User: The target is an EexN family lipoprotein from Moraxella: MKLINMILIGAAITAVTGCQYQPRSSEYYRANLEQAQKDEQKCQQMRASGKEPNAVLAKNCRIAHDILLRRANAGVAAAIKNS
The starting nanobody, numbered sequentially, is: EVQLVESGGGLVQAGGSLRLFCAASGFTLSDYVIAWLRQAPGKRREWVADILGPPNAAYADSVKDRFTISRDNAKNTVSLQMNSLKPEDTAIYFCARIEVSKDFNLLYFEVTNIYWGQGTQVTVSS

Co-folded model of the target and the binder:
């Protein structure tokens, strides 16, 4: 009973703290472009208000920006090819 | 009149370097997306490099780490530094103004028009 209750309390605490930023990979953002845009925009908004994103979010934003930029350039390349 | 004029092309040996310049008149380069394109004999025109998002430039995989695009807003020019040149880089190189949808957004951006100059020939001999 106590061990199960401690596990449930630990799981509940973990669930509450599970909203903090997790490190993301290039592979994650390639599969989740909308999230890449949301994360990049969040960093931009924070910096515009004078706040610096924490180290995890800042790194995620650099990766997200790179993925979005590569996608945009693929669109430019395709438009040129079809021109 | 709106014009893009490329210069700096020429004949160079493989492994050599060359710098291309694009001068704009009739508009301010920093207000637009500027790209370098190229067209090899018998091939389709292809994208080489651009400056879409400061400070980042982007490059085609075939030229990455060998070519460098840069912009000089004071001179209203864009340049393309080409190092470690290969015979496969032989092409006419064009500077292009890329027009994109209003309210530019990297995720939902669309190219609405492309304007380019007369081009400058780059020939890489083996």
């Amino acid at each position: 009973m106590k061990l199960i209750n401690m596990i449930l309390i630990g799981a509940a605490i973990t669930a509450v703290t599970g909203c903090q930023y997790q490190p993301r990979s290039s592979e994650y953002y390639r599969a989740n472009l909308e999230q890449a845009q949301k994360d990049e925009q969040k960093c931009q908004q924070m910096r515009a208000s004078g706040k610096e994103p924490n180290a995890v979010l800042a790194k995620n934003c650099r990766i997200a920006h790179d993925i979005l930029l590569r996608r945009a350039n693929a669109g430019v390349a395709a438009a040129i090819k079809n021109s | 009149e709106v014009q893009l004029v490329e210069s700096g092309g020429g004949l160079v040996q493989a492994g050599g370097s060359l710098r291309l310049f694009c001068a704009a008149s009739g508009f301010t380069l920093s207000d637009y997306v500027i790209a370098w394109l190229r067209q090899a004999p018998g091939k389709r025109r292809e994208w080489v490099a651009d400056i879409l998002g400061p400070p980042n430039a982007a490059y085609a995989d075939s030229v990455k780490d060998r070519f460098t695009i840069s912009r000089d807003n004071a001179k209203n020019t864009v340049s393309l530094q080409m190092n470690s040149l290969k015979p496969e880089d032989t092409a006419i190189y064009f500077c292009a103004r890329i027009e994109v949808s209003k309210d530019f957004n990297l995720l939902y951006f669309e190219v609405t028009n492309i304007y380019w100059g007369q081009g400058t020939q780059v020939t890489v001999s083996s």
All structures and binding outcomes here come from computation, not experiment.

What is expected from mutating binder Asp50 to Thr, Leu106 to Trp and Val111 to Met? On the target, Asp50 grazes Asn73 and Val76, Leu106 contacts Leu68, and Val111 meets Val76 and Ala79.

Model: Binding is likely impaired relative to the start. No reliable pose emerges, but the larger tryptophan and methionine may crowd the target helix.

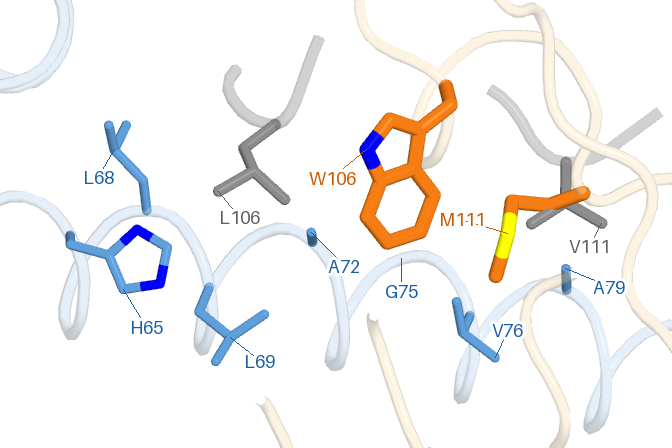
Leu106 to Trp and Val111 to Met, overlaid on the earlier pose, with old side chains gray, new ones orange, and target residues, including Leu68 and Val76, blue. Throughout, dashed lines are the polar contacts of just the one model drawn; a bond that most other predictions lack is treated as absent in the text.

User: Are Ala58 to Lys and Leu107 to Ile deleterious? Ala58 touches target Asn73. Leu107, in CDR3, nestles among target Leu33, Glu34, Gln37, Leu68 and Arg71, its backbone hydrogen-bonding to Arg71.

Model: Yes, they are predicted to be deleterious. The placement is uncertain, though isoleucine's earlier branching may fit that niche poorly.

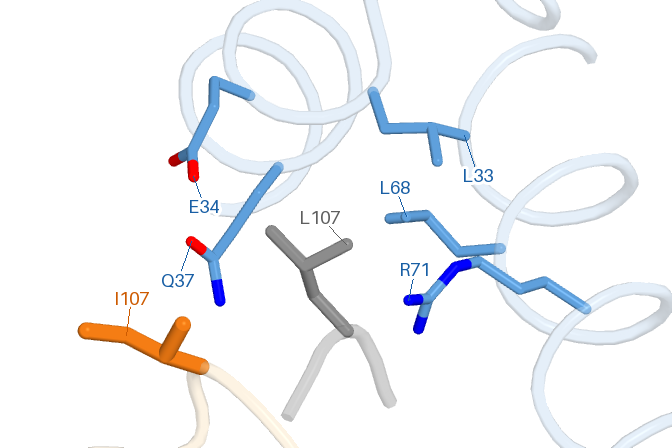
Leu107 to Ile, overlaid near target Leu33, Gln37 and Leu68.

User: Is binding impaired by Asp50 to Gly and Asn56 to Ile? Asp50 skims target Asn73 and Val76, while Asn56 hydrogen-bonds to target His65 and touches Leu69.

Model: Yes, predicted binding is impaired, with no dependable pose. Isoleucine's side chain cannot hydrogen-bond, which may contribute.

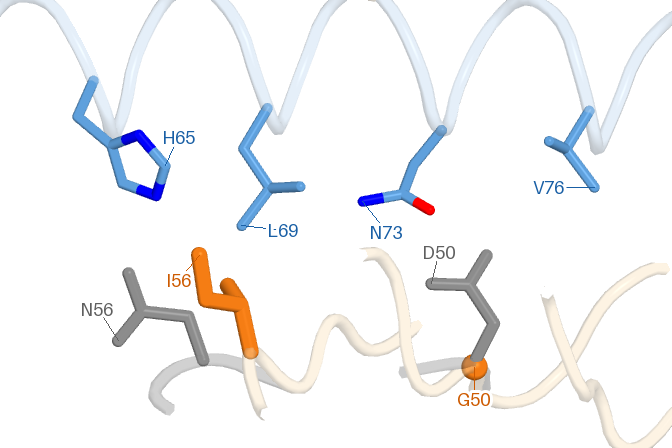
Asn56 to Ile and Asp50 to Gly, overlaid near target His65 and Asn73.

User: Would you expect Gly53 to Met and Tyr108 to Ile to help? Gly53 brushes target Leu69, and Tyr108 hydrogen-bonds to target Glu34.

Model: No, they are expected to hinder engagement. The new contacts are unclear, but losing tyrosine's hydroxyl could cost that bond.

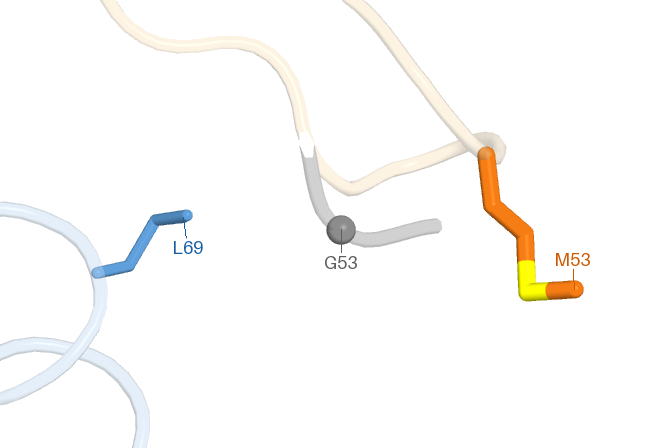
Gly53 to Met, overlaid near target Leu69.

User: Is a variant with Asn105 to Tyr, Leu106 to Tyr and Leu107 to Val going to bind worse? Asn105 hydrogen-bonds to target Gln37, and both leucines contact target Leu68.

Model: Yes, it is predicted to bind worse, without a clear pose. Two added rings and a shorter valine may mismatch the space between the target's helices.

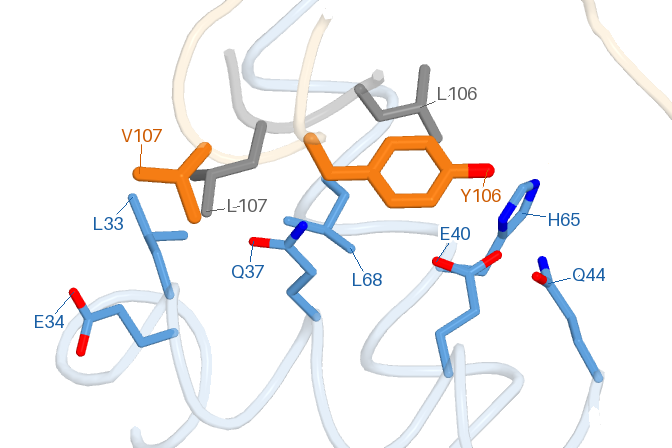
Leu107 to Val and Leu106 to Tyr, near target Gln37 and Leu68.

User: Do Leu52 to Trp and Ala58 to Leu make a stronger binder? Both CDR2 residues touch target Asn73, and Leu52 also meets target Leu69 and Ala72.

Model: Yes, predicted binding is stronger, making this the best design so far. Trp52 keeps those contacts, reaches target Val76 and hydrogen-bonds to Asn73, while Leu58 spans target Leu69, Arg70 and Asn73. Fuller coverage of the helix probably helps, though neither mutation can be credited alone.

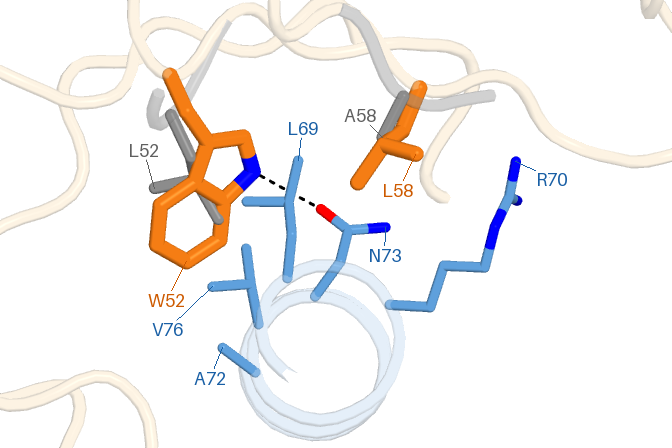
Leu52 to Trp and Ala58 to Leu, near target Leu69, Arg70, Asn73 and Val76.

User: What is expected from adding Glu99 to Asp and Phe109 to Ala? Glu99 has no stable target contact, and Phe109 rests against target Ala72 and Val76.

Model: Binding is likely improved, and both mutations carry forward. Ala109 only grazes Ala72. Binder Arg44 now meets target Lys81, and Leu107's backbone hydrogen-bonds to target Gln37, while binder Asn105 loses its bond to Gln37 and Tyr108 its packing against target Glu34. Removing phenylalanine may let CDR3 settle around Trp52, although Asp99 could also contribute.

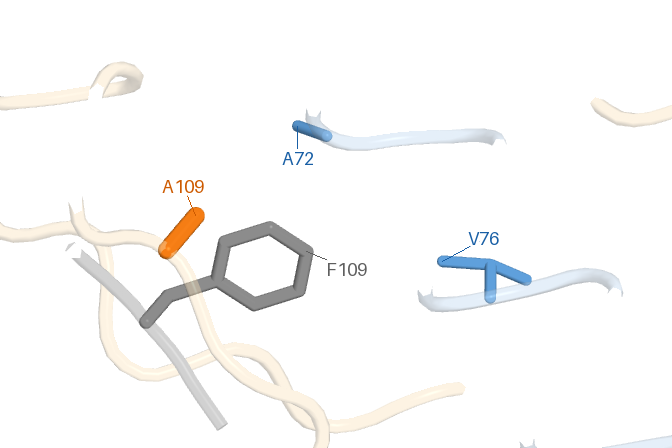
Phe109 to Ala, near target Ala72 and Val76.

User: Are Leu58 to Ile and Val111 to Leu deleterious? Leu58 covers target Leu69, Arg70 and Asn73, and Val111 covers target Val76 and Ala79.

Model: Yes, severely so in the prediction, which gives no trustworthy pose. Both positions stay hydrophobic, suggesting that shape matters.

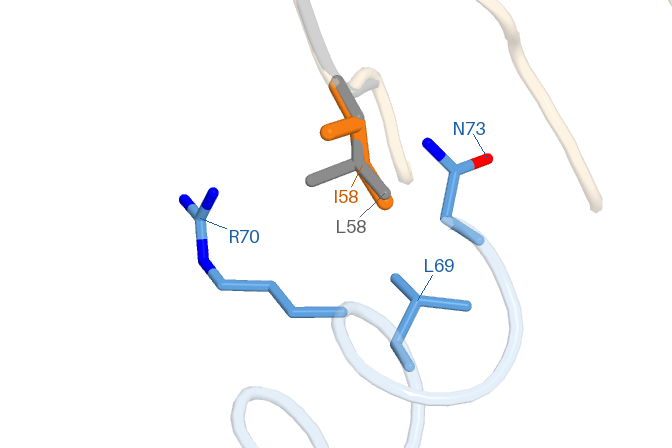
Leu58 to Ile, overlaid near target Leu69, Arg70 and Asn73.

User: Is binding impaired by Trp52 to Arg and Leu107 to Ser? Trp52 lies along the target helix from Leu69 to Val76, and Leu107 bridges target Leu33 and Leu68.

Model: Yes, modelled binding is greatly impaired, with no settled arrangement. Polar replacements probably undermine two hydrophobic anchors.

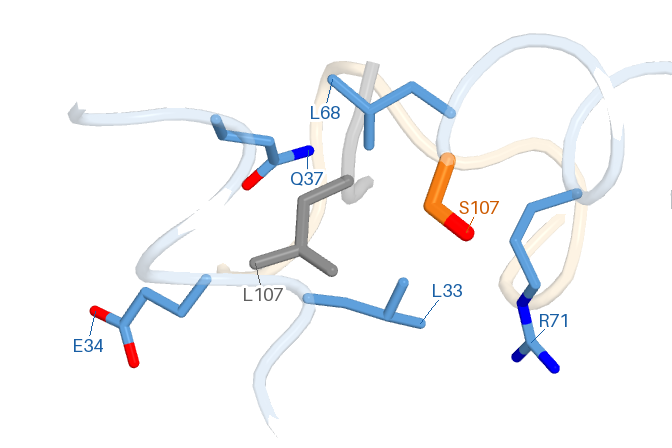
Leu107 to Ser, near target Leu33, Gln37 and Leu68.

User: Would you expect Val33 to Leu, Asp103 to Gly and Glu110 to Lys to help? None of these binder residues steadily touches the target.

Model: No, they are expected to hinder engagement badly. No reliable pose emerges, and the contacts do not explain the loss.

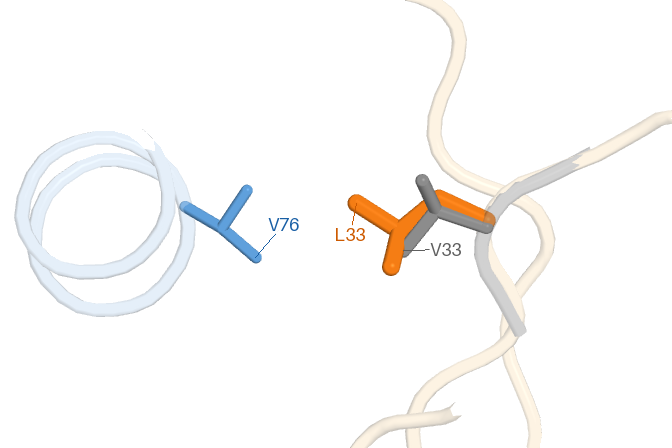
Val33 to Leu, overlaid near target Val76.

User: Will a variant with Trp52 to Phe and Asn56 to Ser bind worse? The current residues hydrogen-bond to target Asn73 and His65, respectively.

Model: Yes, far worse by prediction. The geometry is uncertain, but phenylalanine lacks tryptophan's ring NH, and serine may fall short of His65.

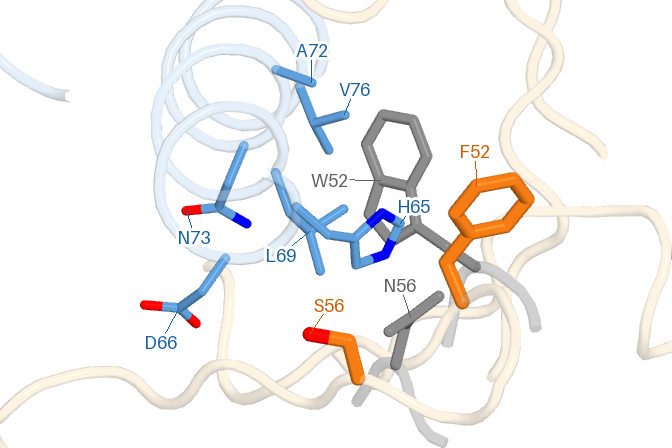
Trp52 to Phe and Asn56 to Ser, near target His65 and Asn73.

User: Do Trp52 to Val and Phe104 to His make a stronger binder? Trp52 covers target Leu69, Ala72, Asn73 and Val76, whereas Phe104 just brushes target Gln37 and Gln41.

Model: No, predicted binding is much weaker, with no convincing pose. Valine is probably too small to cover tryptophan's patch.

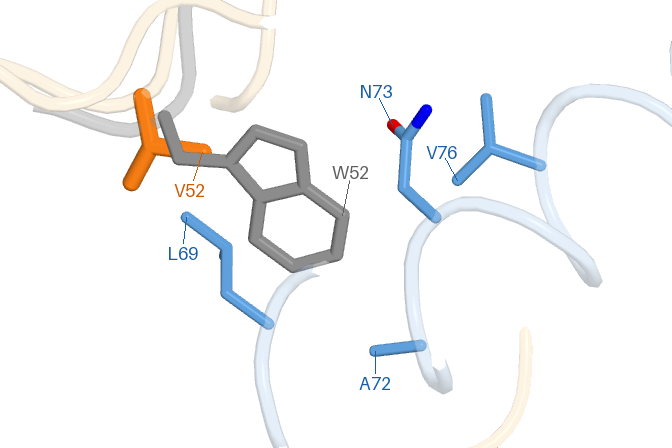
Trp52 to Val, overlaid near target Leu69 and Val76.

User: What is expected from Trp52 to Ser, Asn105 to Leu and Val111 to Ala? Trp52 and Val111 share target Val76, and Asn105 leans on target Gln37.

Model: Binding is likely far poorer than in the best design so far. The new contacts are unresolved, but serine and alanine may leave Val76 exposed.

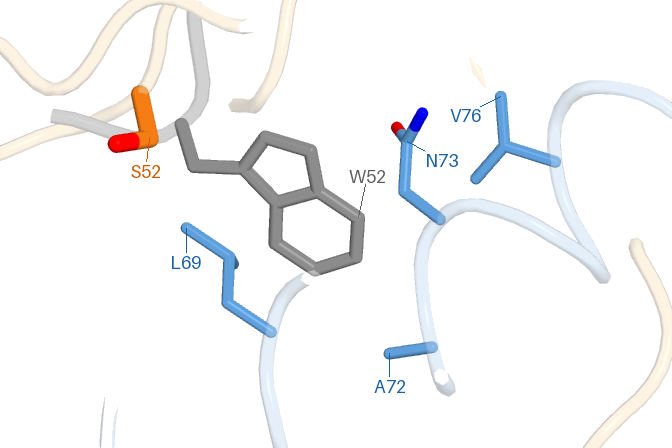
Trp52 to Ser, overlaid near target Asn73 and Val76.

User: Are Asp50 to Asn and Trp52 to Thr deleterious? Both residues touch target Asn73 and Val76, Asp50 only faintly.

Model: Yes, they are predicted to be highly deleterious, leaving the pose undefined. Losing the broad ring is a plausible cause, though Trp52 is never replaced alone.

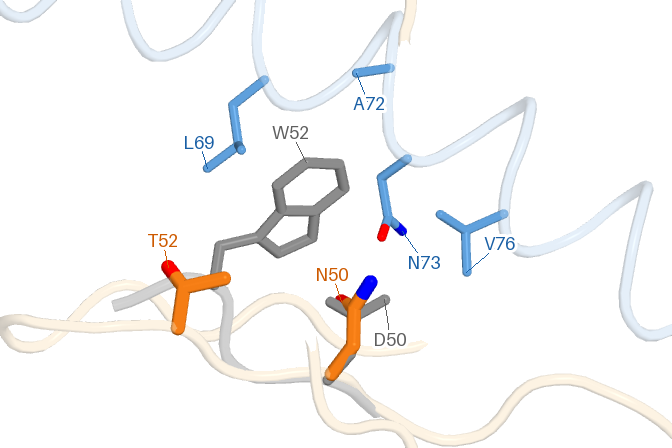
Trp52 to Thr and Asp50 to Asn, overlaid near target Asn73 and Val76.

User: Is binding impaired by Leu58 to Asn, Phe104 to Gln and Ile114 to Tyr? On the target, Leu58 contacts Leu69, Arg70 and Asn73, Phe104 skims Gln37 and Gln41, and Ile114 meets Ala79 and Ile80.

Model: Yes, computed binding falls sharply, with no firm placement. More polar side chains may suit these largely nonpolar contacts poorly.

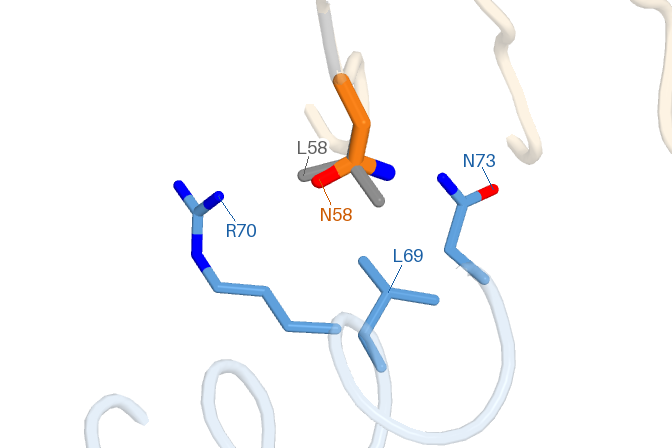
Leu58 to Asn, overlaid near target Leu69, Arg70 and Asn73.

User: Would you expect Leu107 to Ile and Tyr108 to Pro to help? Leu107 sits between the target's helices, its backbone bonded to Gln37, and Tyr108 grazes target Glu34.

Model: No, they are expected to hinder engagement greatly. The pose is uncertain, but isoleucine's branching and proline's rigidity could distort CDR3.

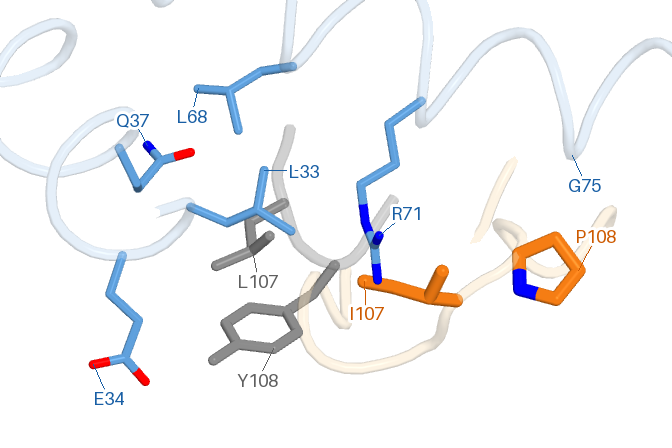
Leu107 to Ile and Tyr108 to Pro, overlaid near target Glu34 and Gln37.

User: Will a variant with Phe104 to Asn and Asn105 to Thr bind worse? Both residues touch target Gln37, Phe104 only lightly.

Model: Yes, it is predicted to bind much worse, without a dependable pose. Such modest contacts hardly explain this, so loop shape may matter.

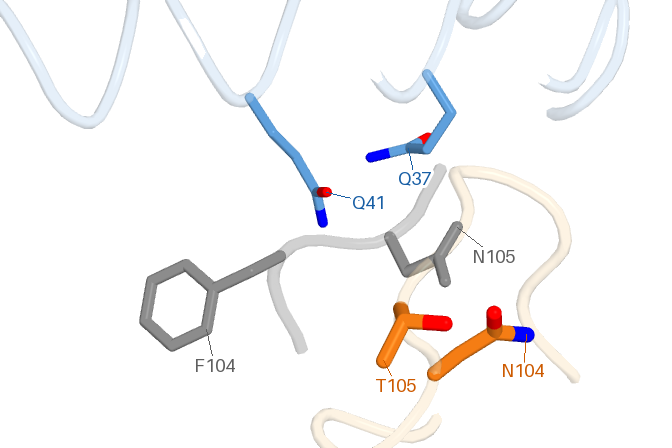
Asn105 to Thr and Phe104 to Asn, near target Gln37 and Gln41.

User: Do Asn56 to Asp and Leu58 to Phe make a stronger binder? Asn56 hydrogen-bonds to target His65, and Leu58 lies against target Leu69, Arg70 and Asn73.

Model: No, it is predicted to bind about as well, so neither mutation is kept. Both replacements preserve those contacts, probably because aspartate still accepts hydrogen bonds and phenylalanine remains hydrophobic. Binder Arg44, Arg45 and Trp47 lose interactions with target Lys81, Ser83 and Asn73, respectively.

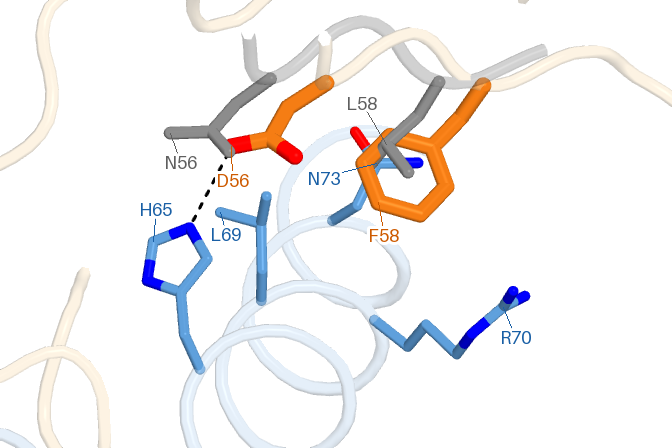
Leu58 to Phe and Asn56 to Asp, near target His65, Leu69 and Asn73.

User: What is expected from Gly53 to Pro, Ala57 to Ile and Val100 to Leu? None of these binder residues has a lasting target contact.

Model: Binding is likely improved, and all three are kept. Leu100 brushes target Val76, and binder Arg45 gains contact with target Ile80. These small changes explain little, though proline might stiffen CDR2 in a useful shape.

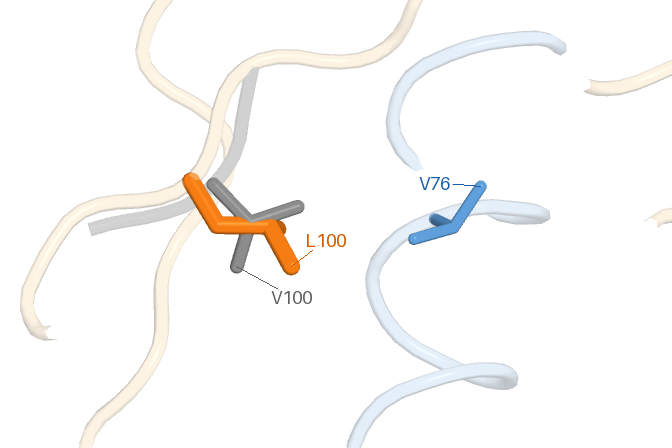
Val100 to Leu, near target Val76.

User: Which design is best overall?

Model: The one combining Trp52, Pro53, Ile57, Leu58, Asp99, Leu100 and Ala109. It is predicted to bind far better than the start, with moderate confidence in its interface.

Its sequence is: EVQLVESGGGLVQAGGSLRLFCAASGFTLSDYVIAWLRQAPGKRREWVADIWPPPNILYADSVKDRFTISRDNAKNTVSLQMNSLKPEDTAIYFCARIDLSKDFNLLYAEVTNIYWGQGTQVTVSS

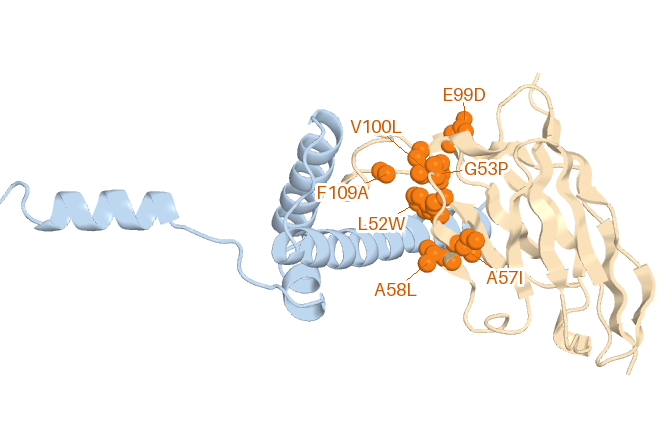
The whole final complex, with the target pale blue, the binder pale orange and mutated side chains as orange spheres.

User: What does this target want from a binder?

Model: The predictions favor broad hydrophobic coverage of the target helix from Leu68 to Ile80. In the binder's CDR2, that means tryptophan at 52, a hydrogen-bonding asparagine or aspartate at 56, and leucine or phenylalanine at 58. In CDR3, they favor leucines at 106 and 107, the latter bridging two helices, with Val111 and Ile114 against target Ala79; position 109 can be small. Framework Leu37, Arg44, Arg45 and Trp47 hold the target's C-terminal end.

Because mutations come in groups, individual blame is tentative. Still, the predictions argue against replacing binder Trp52 or Leu107, putting lysine, asparagine or isoleucine at 58, resizing Val111, or disturbing Phe104 and Asn105.